Nanobody substitutions at the surface of HxlR

The target was the HTH-type transcriptional activator HxlR from Clostridium: MSETNQKLYNCPIDFTIELISGKWSMWVLWTLQDATLRFGQIRDKIPGITEKMLIQQLKKFESYNIVSRKVYMEVPPKVEYSLTEHGKSLKPIMLSIQQWGNEHLYIQNFPEKKSHSY

The starting binder was a nanobody (VHH) of 123 residues: EVQLVESGGGLVQPGGSLRLSCAASGFTSMRTALIGWVRRAPGKGEELVARLLVFFGMTYYADSVKGRFTISADISKNTAYLQMNSLRVEDTAVYYCARADIFPANPNPPVIWGQGTLVTVSS

Folding the sequences together gives this model.
Amino acid sequence: MSETNQKLYNCPIDFTIELISGKWSMWVLWTLQDATLRFGQIRDKIPGITEKMLIQQLKKFESYNIVSRKVYMEVPPKVEYSLTEHGKSLKPIMLSIQQWGNEHLYIQNFPEKKSHSY
Amino acid sequence: EVQLVESGGGLVQPGGSLRLSCAASGFTSMRTALIGWVRRAPGKGEELVARLLVFFGMTYYADSVKGRFTISADISKNTAYLQMNSLRVEDTAVYYCARADIFPANPNPPVIWGQGTLVTVSS
Repeated sequence: MSETNQKLYNCPIDFTIELISGKWSMWVLWTLQDATLRFGQIRDKIPGITEKMLIQQLKKFESYNIVSRKVYMEVPPKVEYSLTEHGKSLKPIMLSIQQWGNEHLYIQNFPEKKSHSY
Repeated sequence: EVQLVESGGGLVQPGGSLRLSCAASGFTSMRTALIGWVRRAPGKGEELVARLLVFFGMTYYADSVKGRFTISADISKNTAYLQMNSLRVEDTAVYYCARADIFPANPNPPVIWGQGTLVTVSS
């Protein structure tokens, strides 16, 4: 019996990194924590994200069962996005990343005061 | 045109409190702002006192002010605040507000600085 695709990831860490890596991944996940939002509402909360990039991120998360996309049959149709229970389980990881980054960002850089160049 | 205007500085006795404000104009949203309060004491370099990344609600405080100072923002007023409690003589400095709009599409956002507000803690 062949299960040639059962090893998509050799390491659970590699899977998690691929899931949450990417320019917009954490911003989209953060926006959807504890909220059910329509596409435009998500886009409006993340300045600079293009519709193409938001579609791409939502499709990725939907394919991993992190985000649920629900279509309501009304006029006009309503489409909403929310985290699944699987997606909500990422919260401890997100908080740990936030805490570590926040504690160490100071060490790397703080923007220099530009008034010196006047 | 984009501007930051600090206010709320002044003379206060040790143990007192002040609230600094940093009002932004010319910006459309504070949602992705990285806001910093930086102070420069006489004869000393710059010290990052507090930082807030509004979108994530992430704060940072220098050890010298932790537990005494609180950074916050009122998005509807496009204004950031630094609440300074239990002030000490060594908190005397010019306090500057700084802001950059942080989001993934802008890896090197420009930093906008205010002109500074003087805080003097003296008996």

The site on HxlR included a cluster of tryptophans, with Trp27 and Trp30 on a helix beside Met26, and Trp24 in the preceding loop beside Lys23. It also took in the stretch from Lys45 to Gly48, the polar helix residues Gln98 and Asn102, and a loop near the C-terminus that carried Phe110 and Lys113. The nanobody met this surface with its three variable loops, CDR1, CDR2 and CDR3, and with part of its framework.

Residues are numbered sequentially along each chain, without an antibody numbering scheme. Every structure and outcome described here was computed, and none was measured. Each trial was built on and compared with the baseline, meaning the best design up to that point.

Trial 1 paired two binder substitutions, R31S in CDR1 and M58S in CDR2. Arg31 had rested against the target's Lys45, putting positive charges close together, while Met58 lay on Gln98 and Asn102. The modelled interaction was essentially unchanged, and neither substitution was kept. Ser31 only grazed Lys45, Ser58 formed a hydrogen bond to Gln98, and the binder's Phe55 lost contact with Ile46. Relief from charge repulsion may have been offset by lost packing, although the two effects could not be separated.

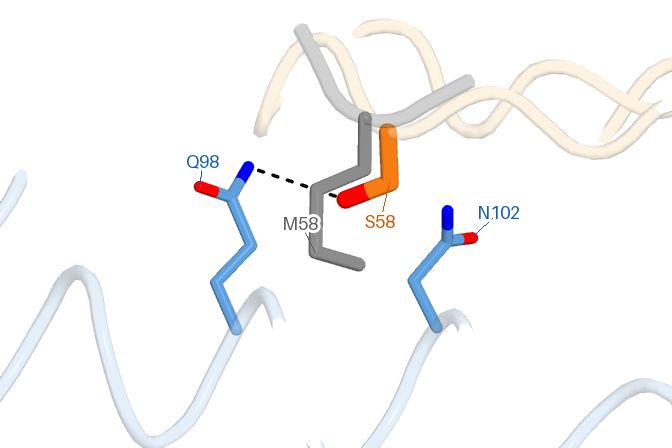
M58S beside the target's Gln98 and Asn102, with the old side chain in gray, the new one in orange and target residues in blue. Each close-up shows one of several predicted models, with close polar atoms joined by dashes; the description keeps to bonds found in a majority of the models.

Trial 2 made F55L in CDR2. Phe55 had packed against the target's Trp27, Trp30 and Ile46, with a hydrogen bond from its backbone to Trp30. The variant underperformed in silico. It could not be placed reliably on the target, so its contacts were unknown. Leucine is hydrophobic too, but it lacks the flat ring that probably suited the neighbouring tryptophans.

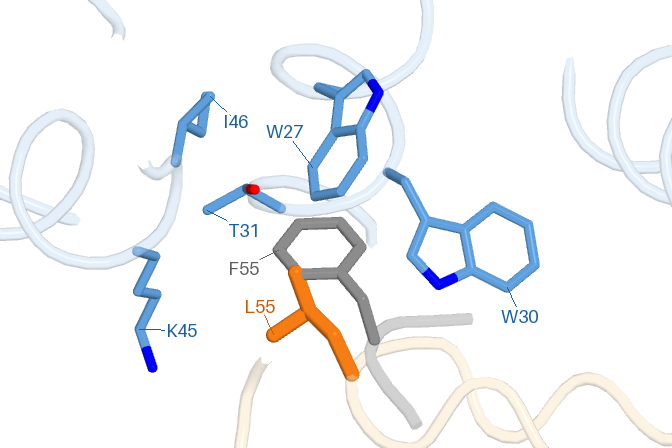
F55L with the target's Trp27, Trp30 and Ile46.

In trial 3, F103T replaced a CDR3 phenylalanine that had lain against the target's Pro47 and Gly48. The result was a predicted gain, and this design became the baseline. Thr103 made only glancing contact with Trp24, Trp27 and Pro47, so its own contacts did not explain the improvement. Perhaps removing a bulky ring let nearby binder residues settle more comfortably.

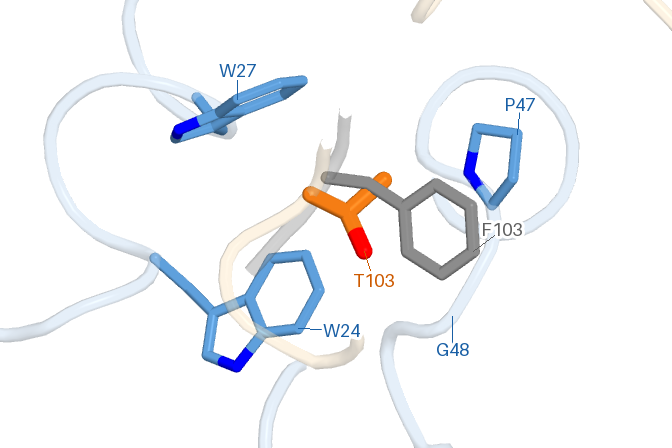
F103T among the target's Trp24, Trp27, Pro47 and Gly48.

Trial 4 changed the next residue with P104L. Pro104 had nestled against the target's Lys23, Trp24 and Trp27, and its backbone formed a hydrogen bond to Lys23. The modelled interface deteriorated sharply, and no dependable bound arrangement emerged. Proline restricts the backbone and often sits well against aromatic rings, and leucine may have given up both advantages.

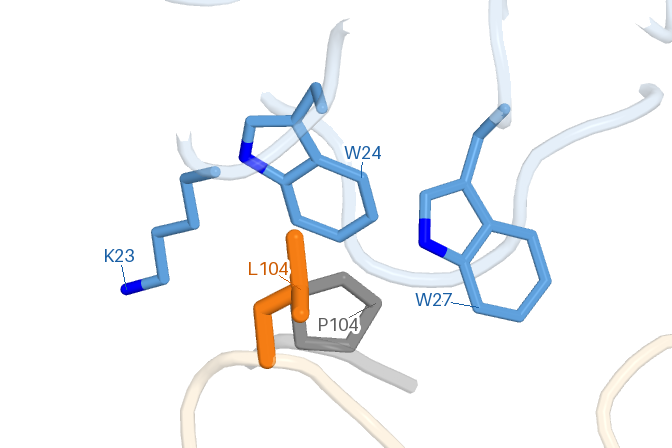
P104L next to the target's Lys23, Trp24 and Trp27.

Trial 5 introduced I102P, also in CDR3, where Ile102 had just brushed the target's Trp27. The modelled interaction got weaker. Pro102 touched Trp27 as lightly as isoleucine had, so the contacts offered no explanation. A backbone constraint at this position may have disturbed the shape of the loop.

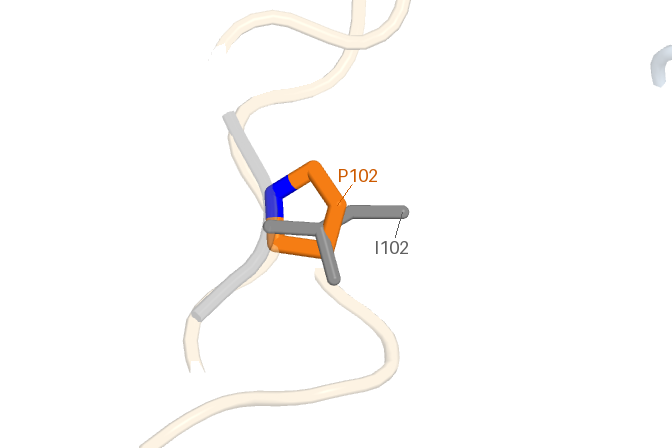
I102P in the binder, with no target residue close enough to be drawn.

Trial 6 tested F56S in CDR2. In the baseline, Phe56 reached the target's Met26, Trp27, Trp30 and Gln98. A large predicted loss followed, and the binder's position was too uncertain for contacts to be read. A small polar serine presumably could not cover the mostly nonpolar patch that the ring had occupied.

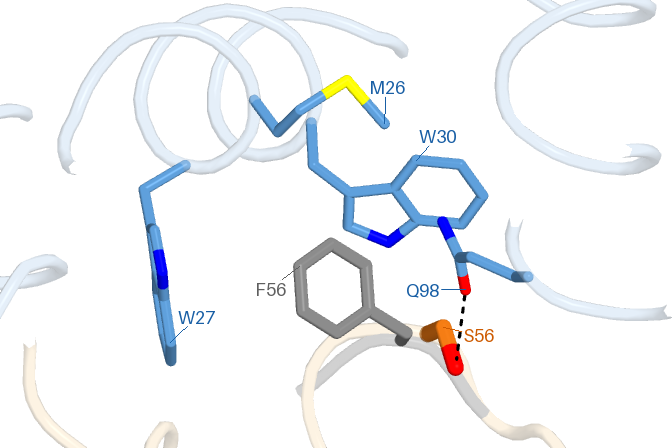
F56S facing the target's Met26, Trp27, Trp30 and Gln98.

Trial 7 combined L53F and F56W in CDR2. Leu53 had no consistent contact with the target, whereas Phe56 sat against Met26, Trp27, Trp30 and Gln98. The pair outperformed the baseline in silico, and both were carried forward alongside F103T. Phe53 skimmed Asn102, and Trp56 packed against Met26, Trp27 and Trp30. The broader indole ring may have covered that patch better, but neither substitution was tried alone, so the credit belonged to the pair.

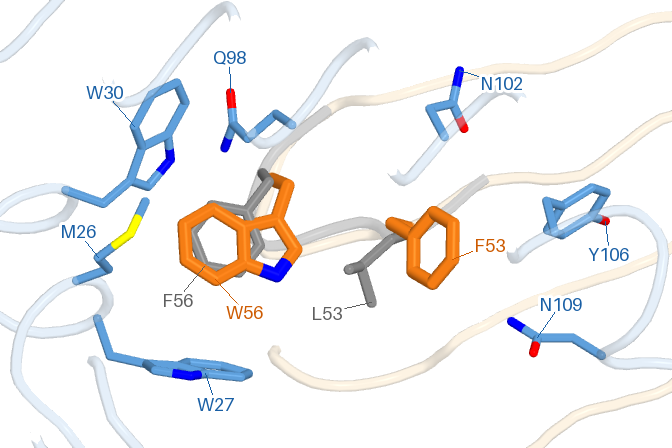
F56W and L53F with target residues including Met26, Trp27, Trp30, Gln98 and Asn102.

In trial 8, A105L enlarged a CDR3 alanine that had touched the target's Trp24. The prediction stayed about level, so alanine was retained. Leu105 also lay against Trp24, while the backbone hydrogen bond from the binder's Pro104 to Lys23 disappeared. The longer side chain found no new partner, which may be why it added nothing.

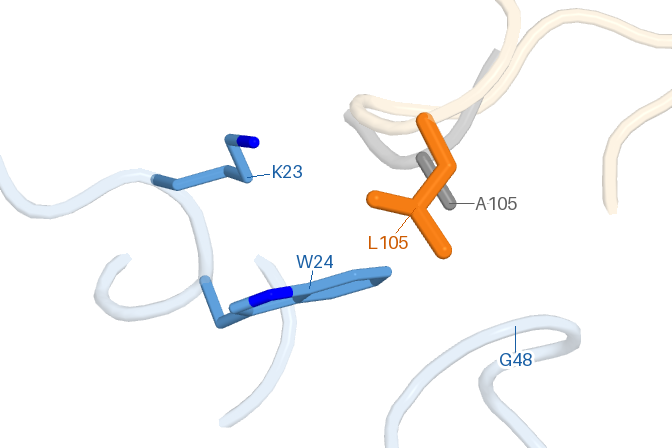
A105L near the target's Lys23, Trp24 and Gly48.

Trial 9 made F55Y, adding a hydroxyl to the ring that packed against the target's Trp27, Trp30 and Ile46. The modelled interaction became much weaker. Tyr55 kept its contacts with both tryptophans and added hydrogen bonds to Thr31 and the backbone of Trp27, but it no longer reached Ile46. A hydroxyl must shed water to enter an interface, and the new bonds may not have repaid that cost and the altered packing. Together with the leucine result, this suggested a preference for a wholly nonpolar aromatic ring.

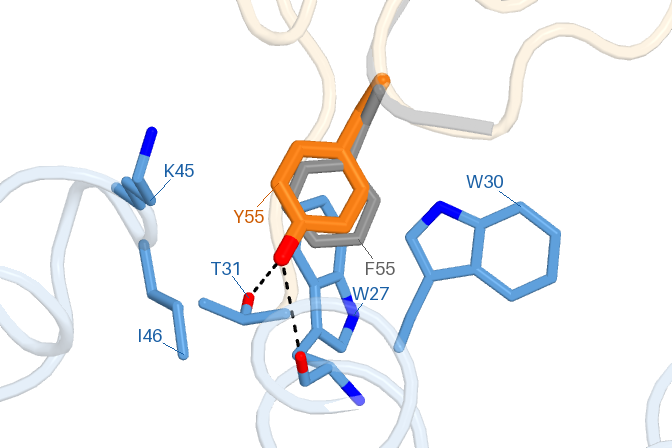
F55Y with the target's Trp27, Trp30, Thr31 and Ile46.

Trial 10, W56V, exchanged the binder tryptophan that lay on the target's Met26, Trp27 and Trp30. This design underperformed in silico by a wide margin. Val56 touched Trp30 and Gln98 but missed Met26 and Trp27. Elsewhere in the binder, Thr103 gained contact with Pro47, and Pro104 lost its hydrogen bond to Lys23. Valine was probably too small to span the patch, despite being hydrophobic.

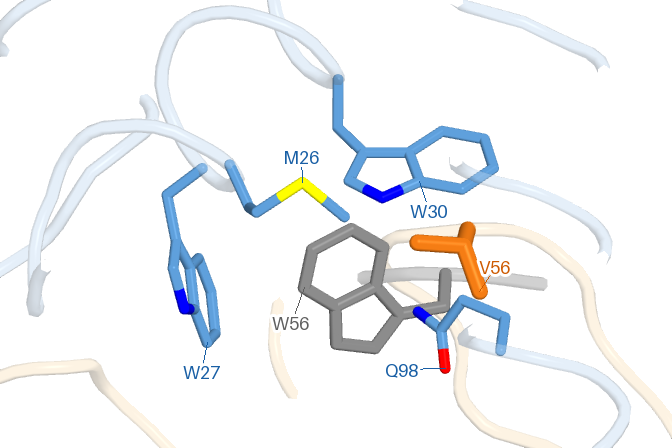
W56V opposite the target's Met26, Trp27, Trp30 and Gln98.

Trial 11 made M58H, where the binder's methionine had rested on the target's Gln98 and Asn102. The outcome was a predicted loss. His58 kept both contacts and added a hydrogen bond to Gln98, so the contacts alone did not account for the decline. A rigid, polar ring may have been harder to bury there than a flexible, nonpolar chain.

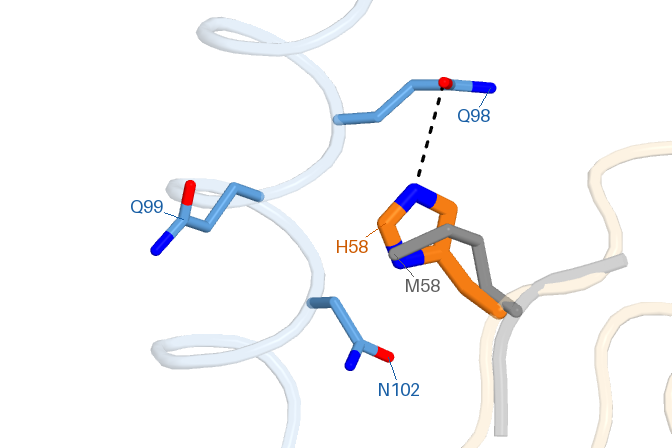
M58H beside the target's Gln98, Gln99 and Asn102.

Trial 12 tried M58L on the same methionine, again starting from its contacts with Gln98 and Asn102. The modelled interface improved, and Leu58 joined the baseline. Leucine touched the same target residues, leaving the reason open to inference. It has fewer rotatable bonds to immobilize than methionine, and it may have fitted more neatly against the carbon portions of those polar side chains.

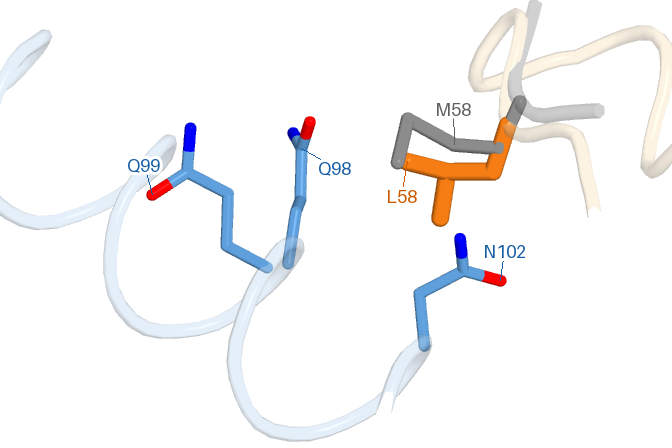
M58L beside the target's Gln98, Gln99 and Asn102.

Trial 13 repeated P104L on the updated baseline, where Pro104 still met the target's Lys23, Trp24 and Trp27 and hydrogen-bonded to Lys23. Once again the predicted loss was large. This time the contacts could be read: Leu104 reached the same residues but lacked the backbone hydrogen bond, and the binder's Ala105 came away from Trp24. That pattern suggested that proline helped hold this part of CDR3 in position.

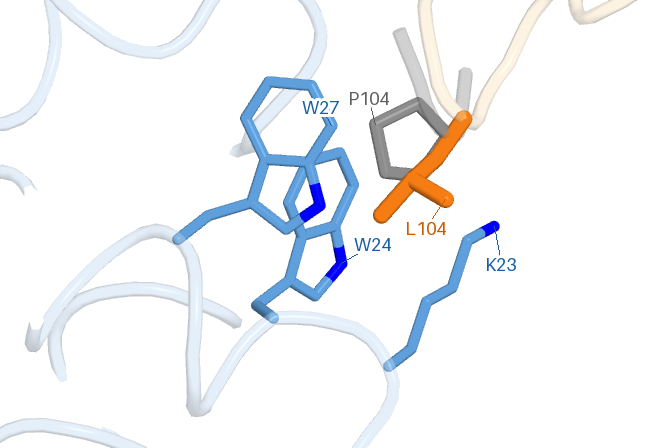
P104L with the target's Lys23, Trp24 and Trp27.

In trial 14, W56I replaced a tryptophan that by then contacted the target's Gln98 as well as Met26, Trp27 and Trp30. The modelled interface deteriorated severely, and the prediction gave no trustworthy placement of the binder. As with valine, a branched aliphatic side chain seemed a poor stand-in for a broad aromatic face.

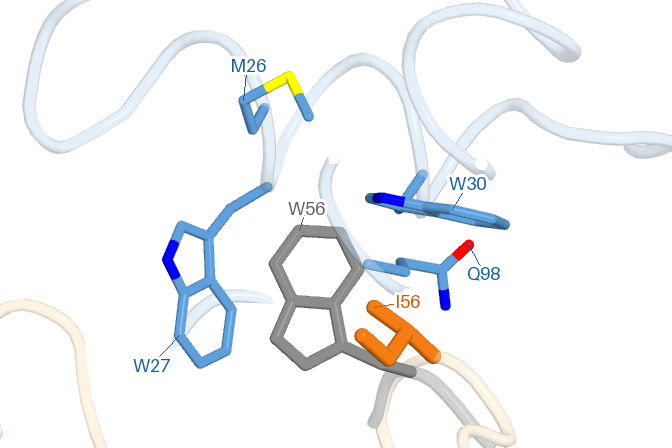
W56I facing the target's Met26, Trp27, Trp30 and Gln98.

Trial 15 used P104A to put a small side chain where proline had lain against the target's Lys23, Trp24 and Trp27. In silico, it greatly underperformed the baseline. Ala104 kept those neighbours but lost the backbone hydrogen bond to Lys23. Other binder contacts shifted: Arg51 gained packing with Phe110 and a hydrogen bond to the Asn102 backbone, and Thr103 met Pro47 while Arg31 left it. Since alanine fared poorly just as leucine had, excess bulk was unlikely to be the whole problem.

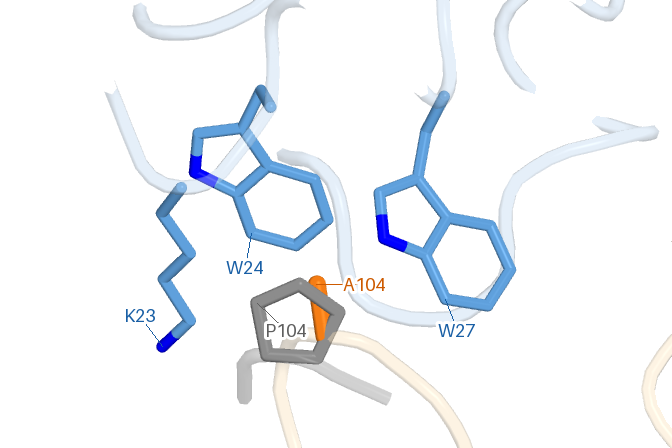
P104A next to the target's Lys23, Trp24 and Trp27.

Trial 16 applied L58S to the leucine lying on the target's Gln98 and Asn102. The modelled interaction weakened. Ser58 still touched both residues, the backbone of the binder's Trp56 gained a hydrogen bond to Gln98, and its Arg31 lost contact with Pro47. Serine probably buried less nonpolar surface than leucine. The level result with serine in trial 1 was compatible with this, because that comparison was against methionine and included a second substitution.

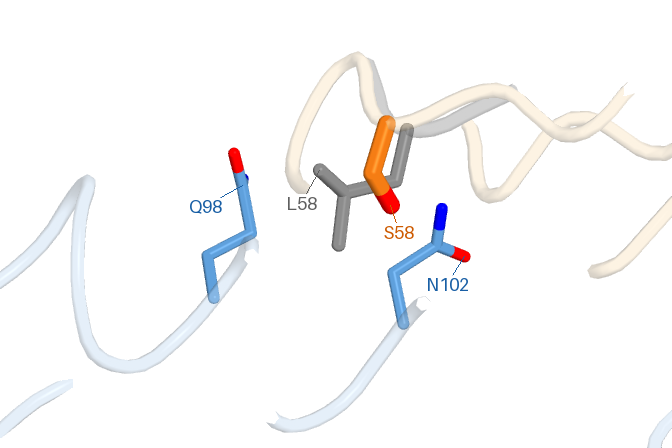
L58S beside the target's Gln98 and Asn102.

Trial 17, P104Y, put an aromatic ring in place of the proline that contacted the target's Lys23, Trp24 and Trp27. It brought a steep predicted loss. Tyr104 packed against Lys23 and Trp24 but gave up Trp27 and the backbone hydrogen bond. The binder's Arg31, Trp56 and Ala105 also lost their respective contacts with Pro47, Gln98 and Trp24. Changes across all three loops hinted that the nanobody as a whole sat differently.

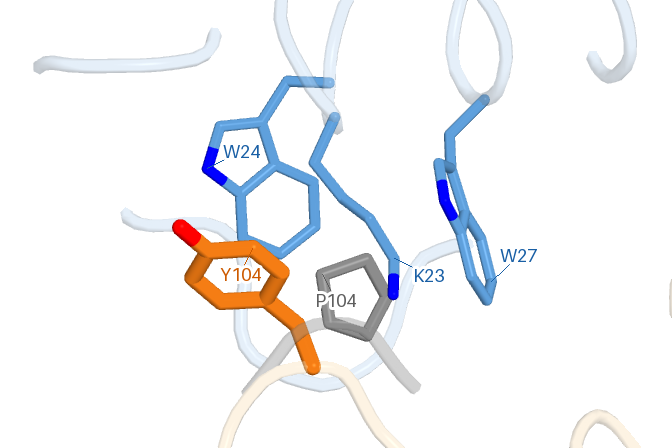
P104Y with the target's Lys23, Trp24 and Trp27.

Trial 18 made R31N in CDR1, where Arg31 lay against the target's Pro47 and the similarly charged Lys45. The variant roughly tied with the baseline in silico and was not adopted. Asn31 packed against Lys45 and hydrogen-bonded to its backbone, while the binder's Phe55 picked up contact with Thr31. Either the charge repulsion cost little, or removing it may have been balanced by losing the Pro47 contact.

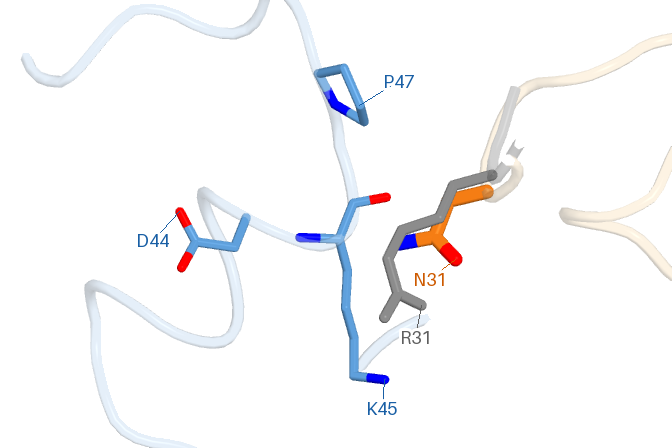
R31N near the target's Asp44, Lys45 and Pro47.

The best design overall was the one from trial 12, carrying L53F, F56W, M58L and F103T. It far outperformed the starting nanobody in silico, although confidence in its predicted interface was only moderate.

Its sequence was: EVQLVESGGGLVQPGGSLRLSCAASGFTSMRTALIGWVRRAPGKGEELVARLFVFWGLTYYADSVKGRFTISADISKNTAYLQMNSLRVEDTAVYYCARADITPANPNPPVIWGQGTLVTVSS

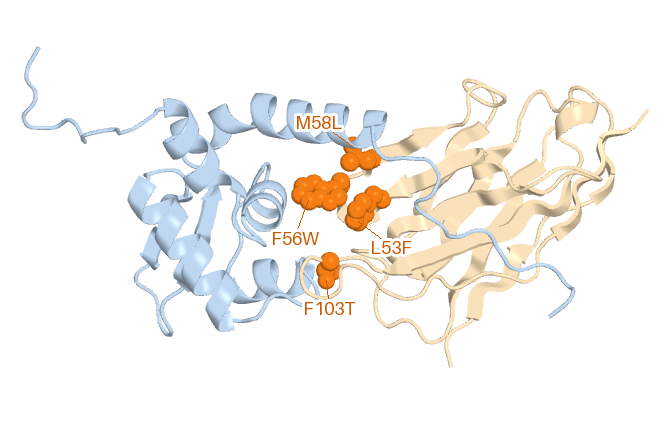
The whole final complex, with HxlR in pale blue, the nanobody in pale orange and the side chains that differ from the start as orange spheres.

Taken together, the predictions favored a binder that met the HxlR tryptophans with rings at positions 55, 56 and 104. Position 55 did best with phenylalanine against the target's Trp27, Trp30 and Ile46. Position 56 called for a large aromatic side chain over Met26, Trp27 and Trp30, and the best version was tryptophan accompanied by the binder's Phe53. Position 104 called for proline against Lys23, Trp24 and Trp27, with small, aliphatic and aromatic replacements all bringing large predicted losses.

Around that core, the predictions preferred leucine at binder position 58, facing Gln98 and Asn102, and threonine over phenylalanine at 103. Positions 31 and 105 tolerated the substitutions tried. The binder's Leu48, Val111 and Trp113 contacted the target's loop around Phe110, but they were never varied, so their importance remained untested. The choices to avoid, by these predictions, were leucine or tyrosine at 55, a small or aliphatic residue at 56, a polar residue in place of Leu58, proline at 102 and any loss of Pro104. Added hydrogen bonds did not by themselves improve the modelled interface, which appeared to depend more on well-fitted nonpolar side chains and on the shape of CDR3.